Q: The target is oligoribonuclease NrnB/cAMP/cGMP phosphodiesterase (DHH superfamily) from Cellvibrionaceae.

Target sequence: MNQQMNVQVYGGSIARMEGQVFASLYVGQHVENEAEQNAKGIEIMKVSCDEKVYEDMNASKYPFDAVISVRLKKAGGGKMGQHCVGIQVARPARETSKAS

Starting minibinder: MTLFQRFKIANAEMVEREGRLLSYDEREALMRDTGREMVAEKVEEKGIEGEEAEREFLFFDSMFPPYFEDKMVEFEEEQENQ

Modelled complex:
Amino acid sequence: MNQQMNVQVYGGSIARMEGQVFASLYVGQHVENEAEQNAKGIEIMKVSCDEKVYEDMNASKYPFDAVISVRLKKAGGGKMGQHCVGIQVARPARETSKAS
Amino acid sequence: MTLFQRFKIANAEMVEREGRLLSYDEREALMRDTGREMVAEKVEEKGIEGEEAEREFLFFDSMFPPYFEDKMVEFEEEQENQ
């Protein structure tokens, strides 16, 4: 089941080994209720992703806001992890339509 | 031969020798050691020495965690389907 997440994307990495690709995103979410969550600032996560997600990152600046689509996947040892299969980058509204 | 293929051979040999399955952590150590052996073979064959050889091992170390995670899911699924 895919879930949507609002995140800040700090970057990504891609590695190639034995003809295979291993890509990841580095994302953060603001802690909404610091007292309730016993945390402050931004919670950082590394999330594996499809190569196309890495390639679809076309932001001019980092970090940037985005909505990512994640699915649960098996992680070894009988555990579950998250995997990003899609990204939608927030765009500067004014900069995309300015008339000369 | 890929690291995963080489790992599976080494794992089967160790299971037979020890008379028990390896734990997740033992599999990780085995696959890492196998991969580092492959790096050692490469650097020796190509005459790579010093800092350049160290960089080869560091590169492998950086790639190993996501590789292991991916291949161990595949390995566990193979075991479940038997």

All structures and outcomes here come from computed predictions, not measurements.

What does p.Phe59Tyr do to the binder?

A: The variant scores about level with the start, which remains the working design. On helix 3, Phe59 only grazes target Arg16, whereas tyrosine hydrogen-bonds to that residue's backbone. Binder Met63 loses its Arg16 contact, perhaps cancelling the gain.

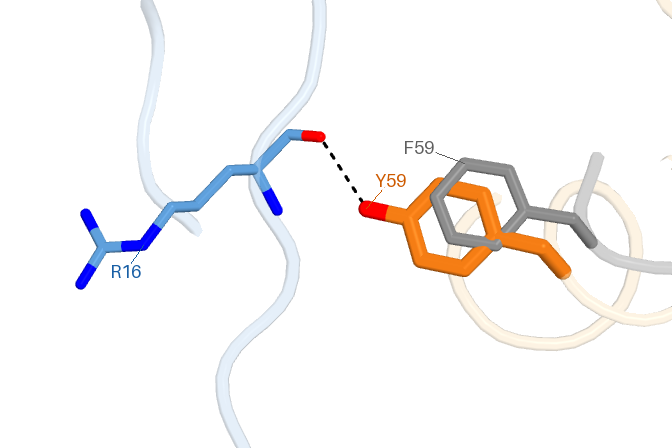
The p.Phe59Tyr mutation beside target Arg16, with the old side chain gray, the new one orange and the target blue. In every panel, a dashed line is a polar contact in that particular model; a bond that most other predictions lack is treated as absent in the text.

Q: What about p.Phe59Tyr together with p.Pro66Gln?

A: Predicted binding is again essentially unchanged, so neither is kept. Tyr59 makes the same bond, and Gln66 rests against target Phe22 as proline does. Binder Phe60 and Met63 lose touch with target Met17 and Arg16, respectively.

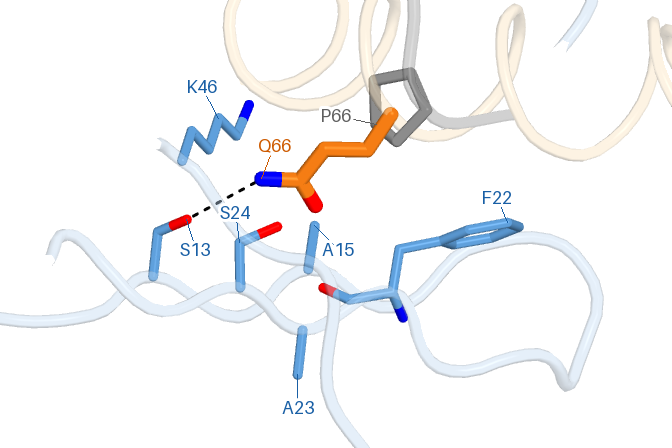
The p.Pro66Gln mutation near target Phe22, Ala23 and Ser24.

Q: How do p.Glu37Ala and p.Glu69Gln fare?

A: This variant scores above the start and becomes the working design. Position 37, on helix 2, makes no lasting target contact either way, while Gln69 newly meets target Ala75. Binder Tyr24 gains contacts with target Ala75 and Lys79, though Phe60 and Met63 give some up. Removing negative charge may help, but neither mutation is tested alone.

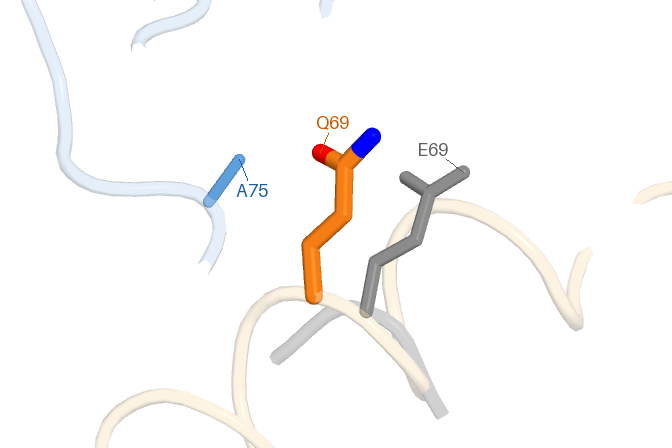
The p.Glu69Gln mutation beside target Ala75.

Q: And p.Tyr24Lys with p.Tyr67Pro?

A: Predicted binding is far weaker, and the binder cannot be placed reliably. In the working design, Tyr24 on helix 2 lies against target Gly76, Gly77 and Lys79, while Tyr67 covers target Met17, Glu18 and Phe22. Both rings go, and proline may also distort helix 3.

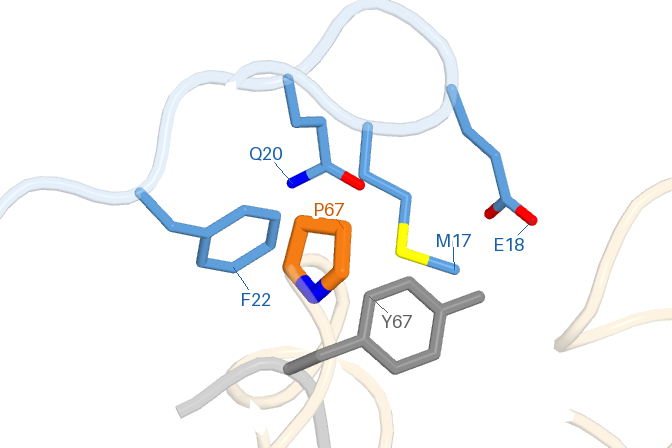
The p.Tyr67Pro mutation overlaid on the earlier pose, near target Met17, Glu18 and Phe22.

Q: What happens with p.Tyr67His and p.Gln69Glu?

A: The pair scores far below the working design, with no dependable bound arrangement. Histidine may be too short to reproduce tyrosine's hydrogen bond to target Glu18, and Glu69 restores a charge near target Ala75. Their separate effects are unknown.

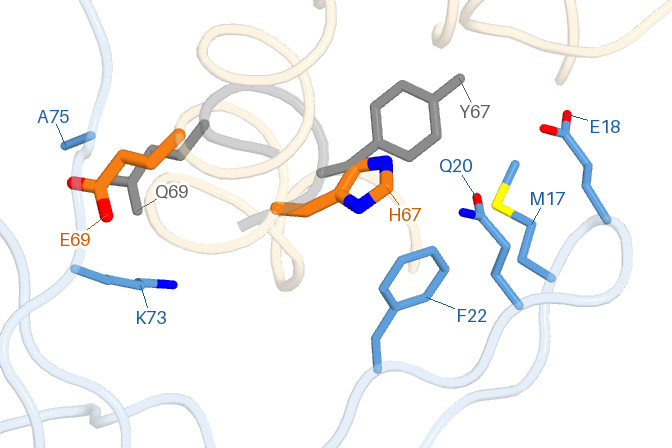
The p.Tyr67His and p.Gln69Glu mutations with target Glu18, Phe22 and Ala75.

Q: What comes of p.Tyr24Phe plus p.Lys71Arg?

A: They are expected to reduce affinity sharply. Phe24 still touches target Gly76 and Gly77 but loses the Lys79 contact and the hydrogen bond to Ala75's backbone. Arg71 preserves lysine's bond to target Gln20. The missing hydroxyl is a plausible cause, although other binder contacts also rearrange.

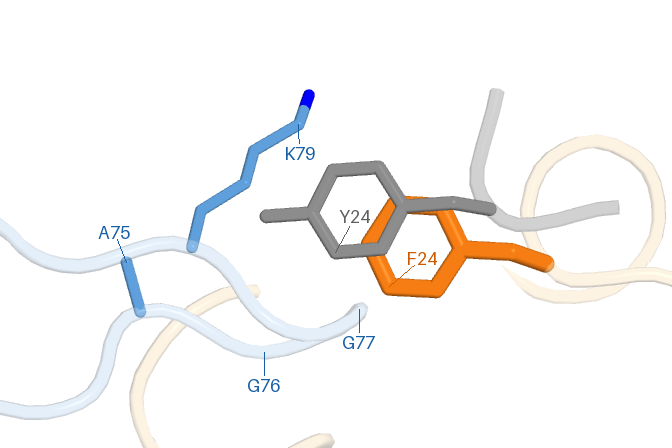
The p.Tyr24Phe mutation beside target Ala75, Gly76, Gly77 and Lys79.

Q: How does p.Phe59Tyr do with p.Met63Tyr?

A: Predicted binding is stronger, and both join the working design. Methionine touches only target Met17, but Tyr63 spans Ala15, Met17 and Phe22. Tyr59 bonds to the target's Arg16 backbone, and binder Asp70 gains a salt bridge to target Lys73. A broad ring probably suits this nonpolar patch, though both tyrosines may contribute.

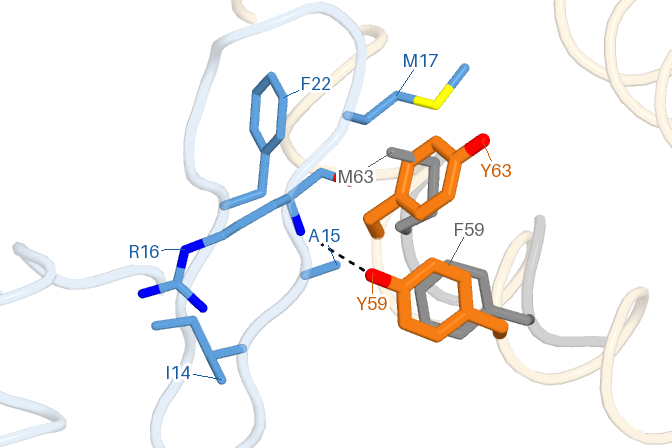
The p.Met63Tyr and p.Phe59Tyr mutations with target Ala15, Arg16, Met17 and Phe22.

Q: And p.Tyr63Arg with p.Glu76Asn?

A: The variant is far inferior by the score, and its placement is uncertain. Arginine would bring charge to that nonpolar patch, while the shorter Asn76 might miss glutamate's hydrogen bond to the backbone of target Gly77.

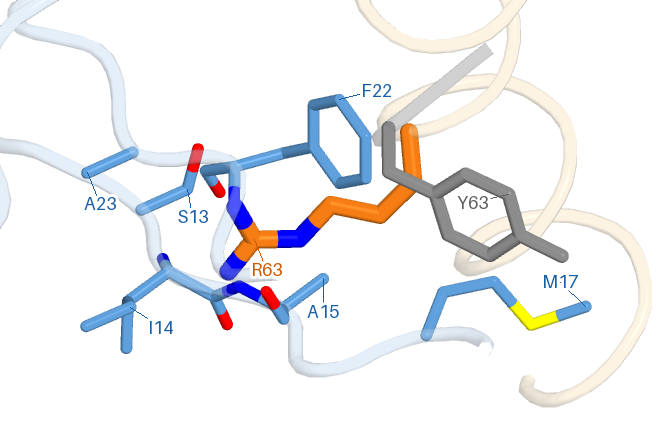
The p.Tyr63Arg mutation overlaid on the earlier pose, near target Ala15, Met17 and Phe22.

Q: What does p.Pro66Gln do by itself now?

A: It is expected to enhance affinity and is carried forward. Gln66 keeps proline's contact with target Phe22, reaches Ser48, and hydrogen-bonds to Ser24 and the Ala23 backbone. These additions are absent in the earlier Gln66 variant, so the mutations adopted since may help position its amide.

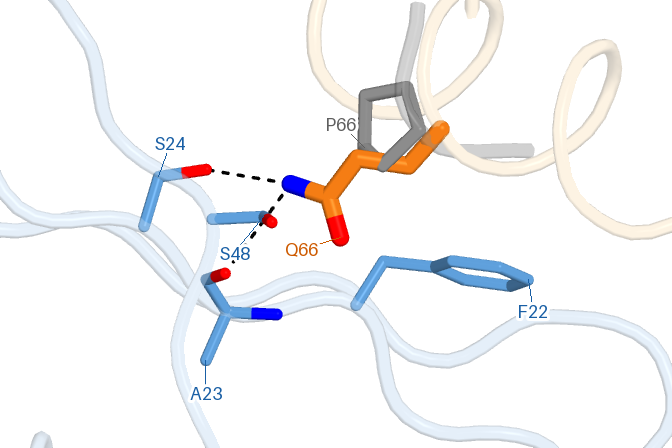
The p.Pro66Gln mutation among target Phe22, Ala23, Ser24 and Ser48.

Q: What about p.Tyr59Val and p.Asp70Tyr?

A: Together they score far below the working design. The small Val59 gives up target Ala15 and the Arg16 backbone bond. Tyr70 trades the salt bridge with target Lys73 for packing against Gln20 and Phe22. Either polar loss could matter.

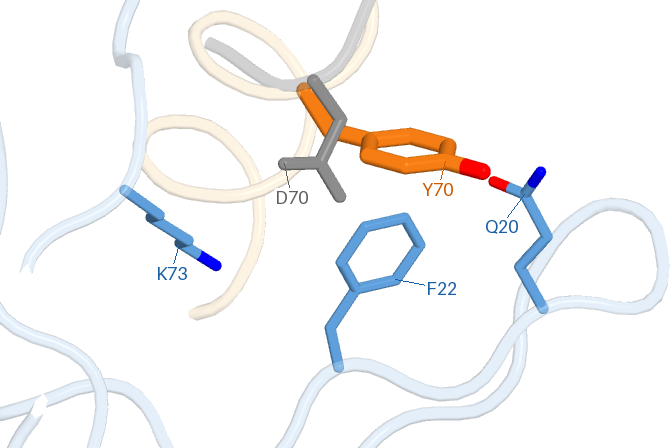
The p.Asp70Tyr mutation near target Gln20, Phe22 and Lys73.

Q: How about p.Thr2Tyr with p.Tyr63Thr?

A: Predicted binding is much weaker. Binder loop residue 2 still meets target Glu18, and Thr63 retains tyrosine's partners, so these contacts explain little. Threonine may fill the patch less fully, and binder Met72 also loses target Gly76.

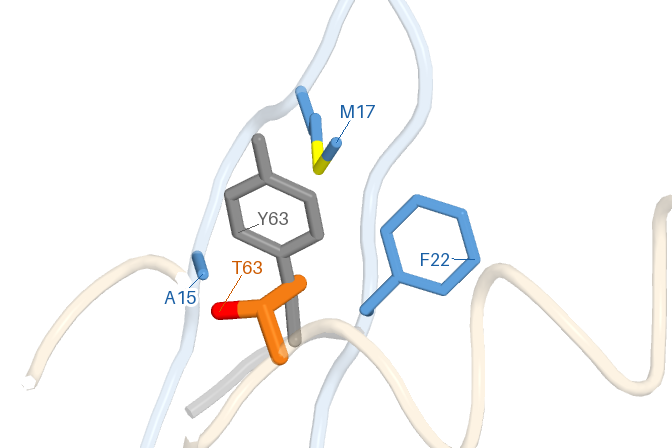
The p.Tyr63Thr mutation against target Ala15, Met17 and Phe22.

Q: What follows from p.Gln66Asn and p.Met72Glu?

A: This variant scores below the working design. Asn66, a carbon shorter, holds only the bond to target Ser24, and Glu72 merely brushes target Gly76, where methionine sits snugly. Reduced reach and reduced packing may both count.

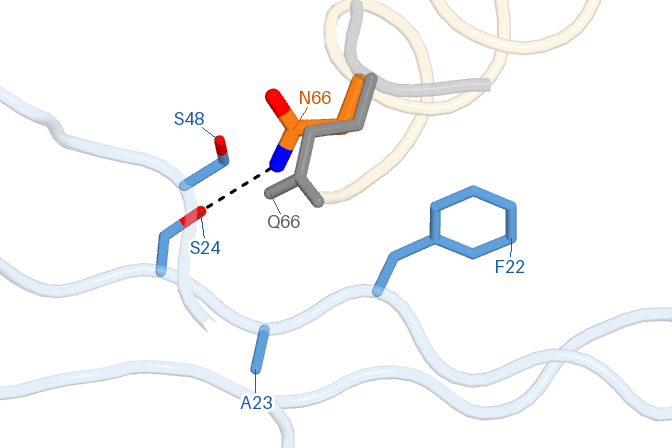
The p.Gln66Asn mutation among target Phe22, Ala23, Ser24 and Ser48.

Q: And p.Gln69Ile with p.Lys71Gln?

A: The pair is inferior by the score. Ile69 keeps the contact with target Ala75, and Gln71 bonds to target Gln20, which lysine now scarcely reaches. Binder Met72 loses target Gly76, but the contacts offer no clear explanation.

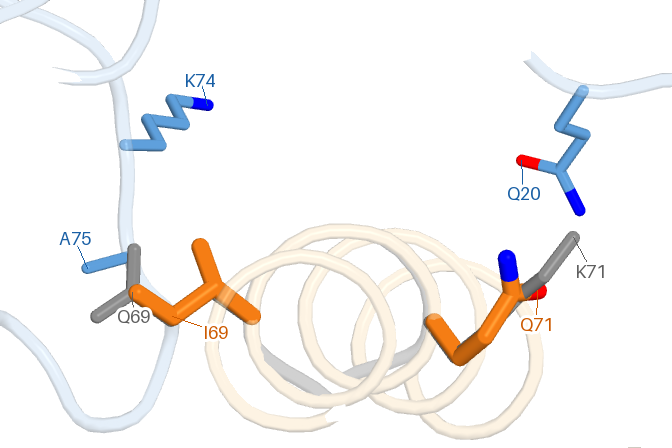
The p.Gln69Ile and p.Lys71Gln mutations with target Gln20, Lys74 and Ala75.

Q: What do p.Gln66Val and p.Tyr67Asn do?

A: A large drop in affinity is expected. Val66 still touches target Phe22 and Ser48, but its side chain cannot hydrogen-bond to Ala23 or Ser24. Asn67 keeps target Phe22 and loses Glu18. Packing alone seems insufficient here.

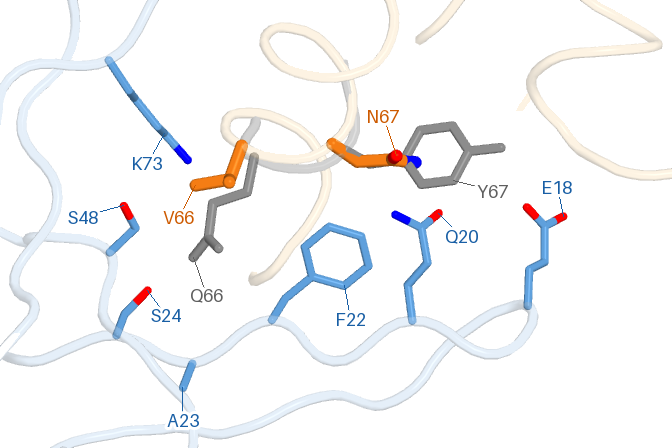
The p.Gln66Val and p.Tyr67Asn mutations with target Glu18, Phe22, Ala23 and Ser24.

Q: How do p.Tyr67Phe and p.Val73Ile compare?

A: They score far below the working design. Phe67 lies against target Met17, Glu18 and Phe22 but lacks tyrosine's bond to Glu18. Ile73 adds target Gly76 to Lys74 and Ala75, while binder Met72 loses that glycine. The absent hydroxyl or crowding by isoleucine could be responsible.

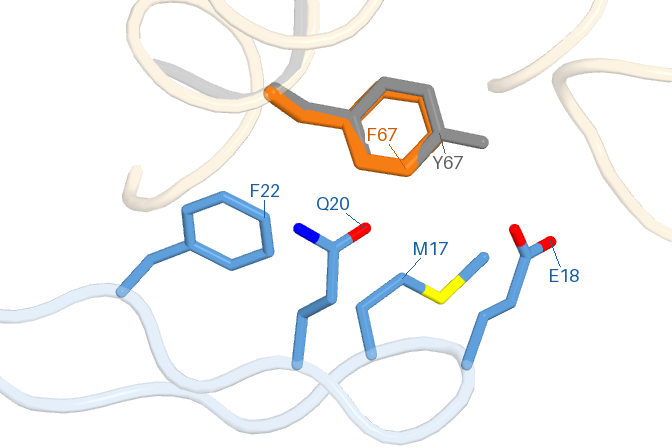
The p.Tyr67Phe mutation near target Met17, Glu18 and Phe22.

Q: What about p.Tyr63Thr with p.Gln69Leu?

A: Modelled binding is far weaker. Both positions keep their partners, yet binder Tyr24, Ser62 and Gln66 lose target Lys79, Lys46 and Ser48, respectively. This suggests a subtly altered fit across the interface.

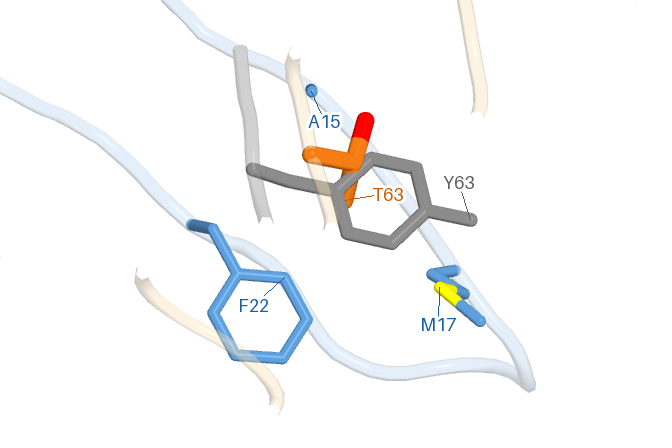
The p.Tyr63Thr mutation beside target Ala15, Met17 and Phe22.

Q: And p.Tyr63Gln alone?

A: By the score, it is far inferior. Gln63 retains target Ala15 and Met17 and bonds to the Arg16 backbone, but loses Phe22. The binder shifts, giving up contacts with target Lys46 and Lys79. As a lone mutation, it shows that Tyr63 matters, probably for its broad ring.

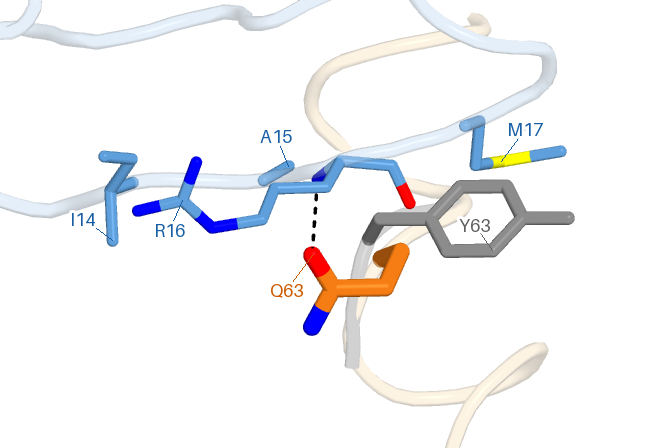
The p.Tyr63Gln mutation near target Ala15, Arg16 and Met17, with the old binder overlaid on the new pose.

Q: What happens with p.Leu3Glu and p.Lys71Ile?

A: They are expected to reduce affinity greatly. Glu3, on helix 1, keeps the backbone bond to target Glu18 but puts a negative charge beside it, which likely repels. Ile71 loses lysine's marginal contact with target Gln20.

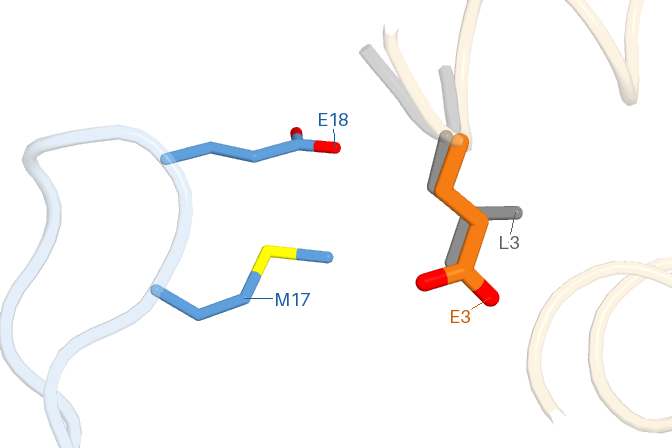
The p.Leu3Glu mutation beside target Met17 and Glu18.

Q: Which design comes out best overall?

A: The working design carrying p.Glu37Ala, p.Phe59Tyr, p.Met63Tyr, p.Pro66Gln and p.Glu69Gln does. It scores far above the start, with a confidently predicted interface.

Final sequence: MTLFQRFKIANAEMVEREGRLLSYDEREALMRDTGRAMVAEKVEEKGIEGEEAEREFLYFDSYFPQYFQDKMVEFEEEQENQ

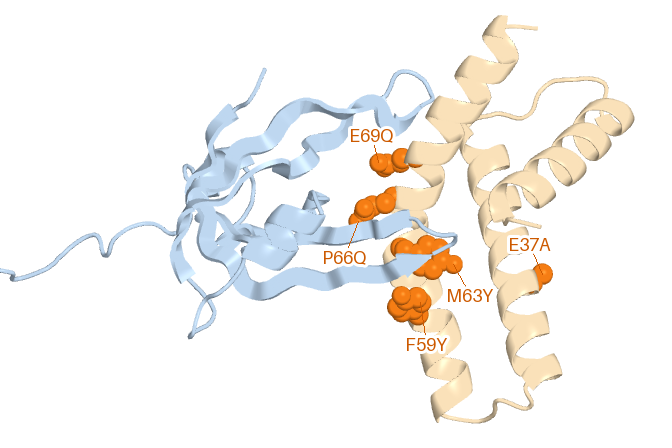
The final complex, with the target pale blue, the binder pale orange and side chains that differ from the start as orange spheres.

Q: What does this target want from a binder?

A: The predictions favor a helix laid against the target's strands, combining aromatic packing with well-placed hydrogen bonds. Single mutations give the clearest support to binder Tyr63, covering target Ala15, Met17 and Phe22, and to Gln66, whose amide reaches target Ala23 and Ser24 in this setting.

Paired mutations suggest keeping tyrosines at binder positions 24, 59 and 67, bonding respectively to the target's Ala75 backbone, Arg16 backbone and Glu18. They also lean toward binder Gln69 by target Ala75, acidic Asp70 opposite target Lys73, and nonpolar Met72 against target Gly76.

The predictions disfavor smaller or charged replacements for Tyr63 and, less certainly, shorter side chains at position 66, removal of bonding hydroxyls, and negative charge beside target Glu18.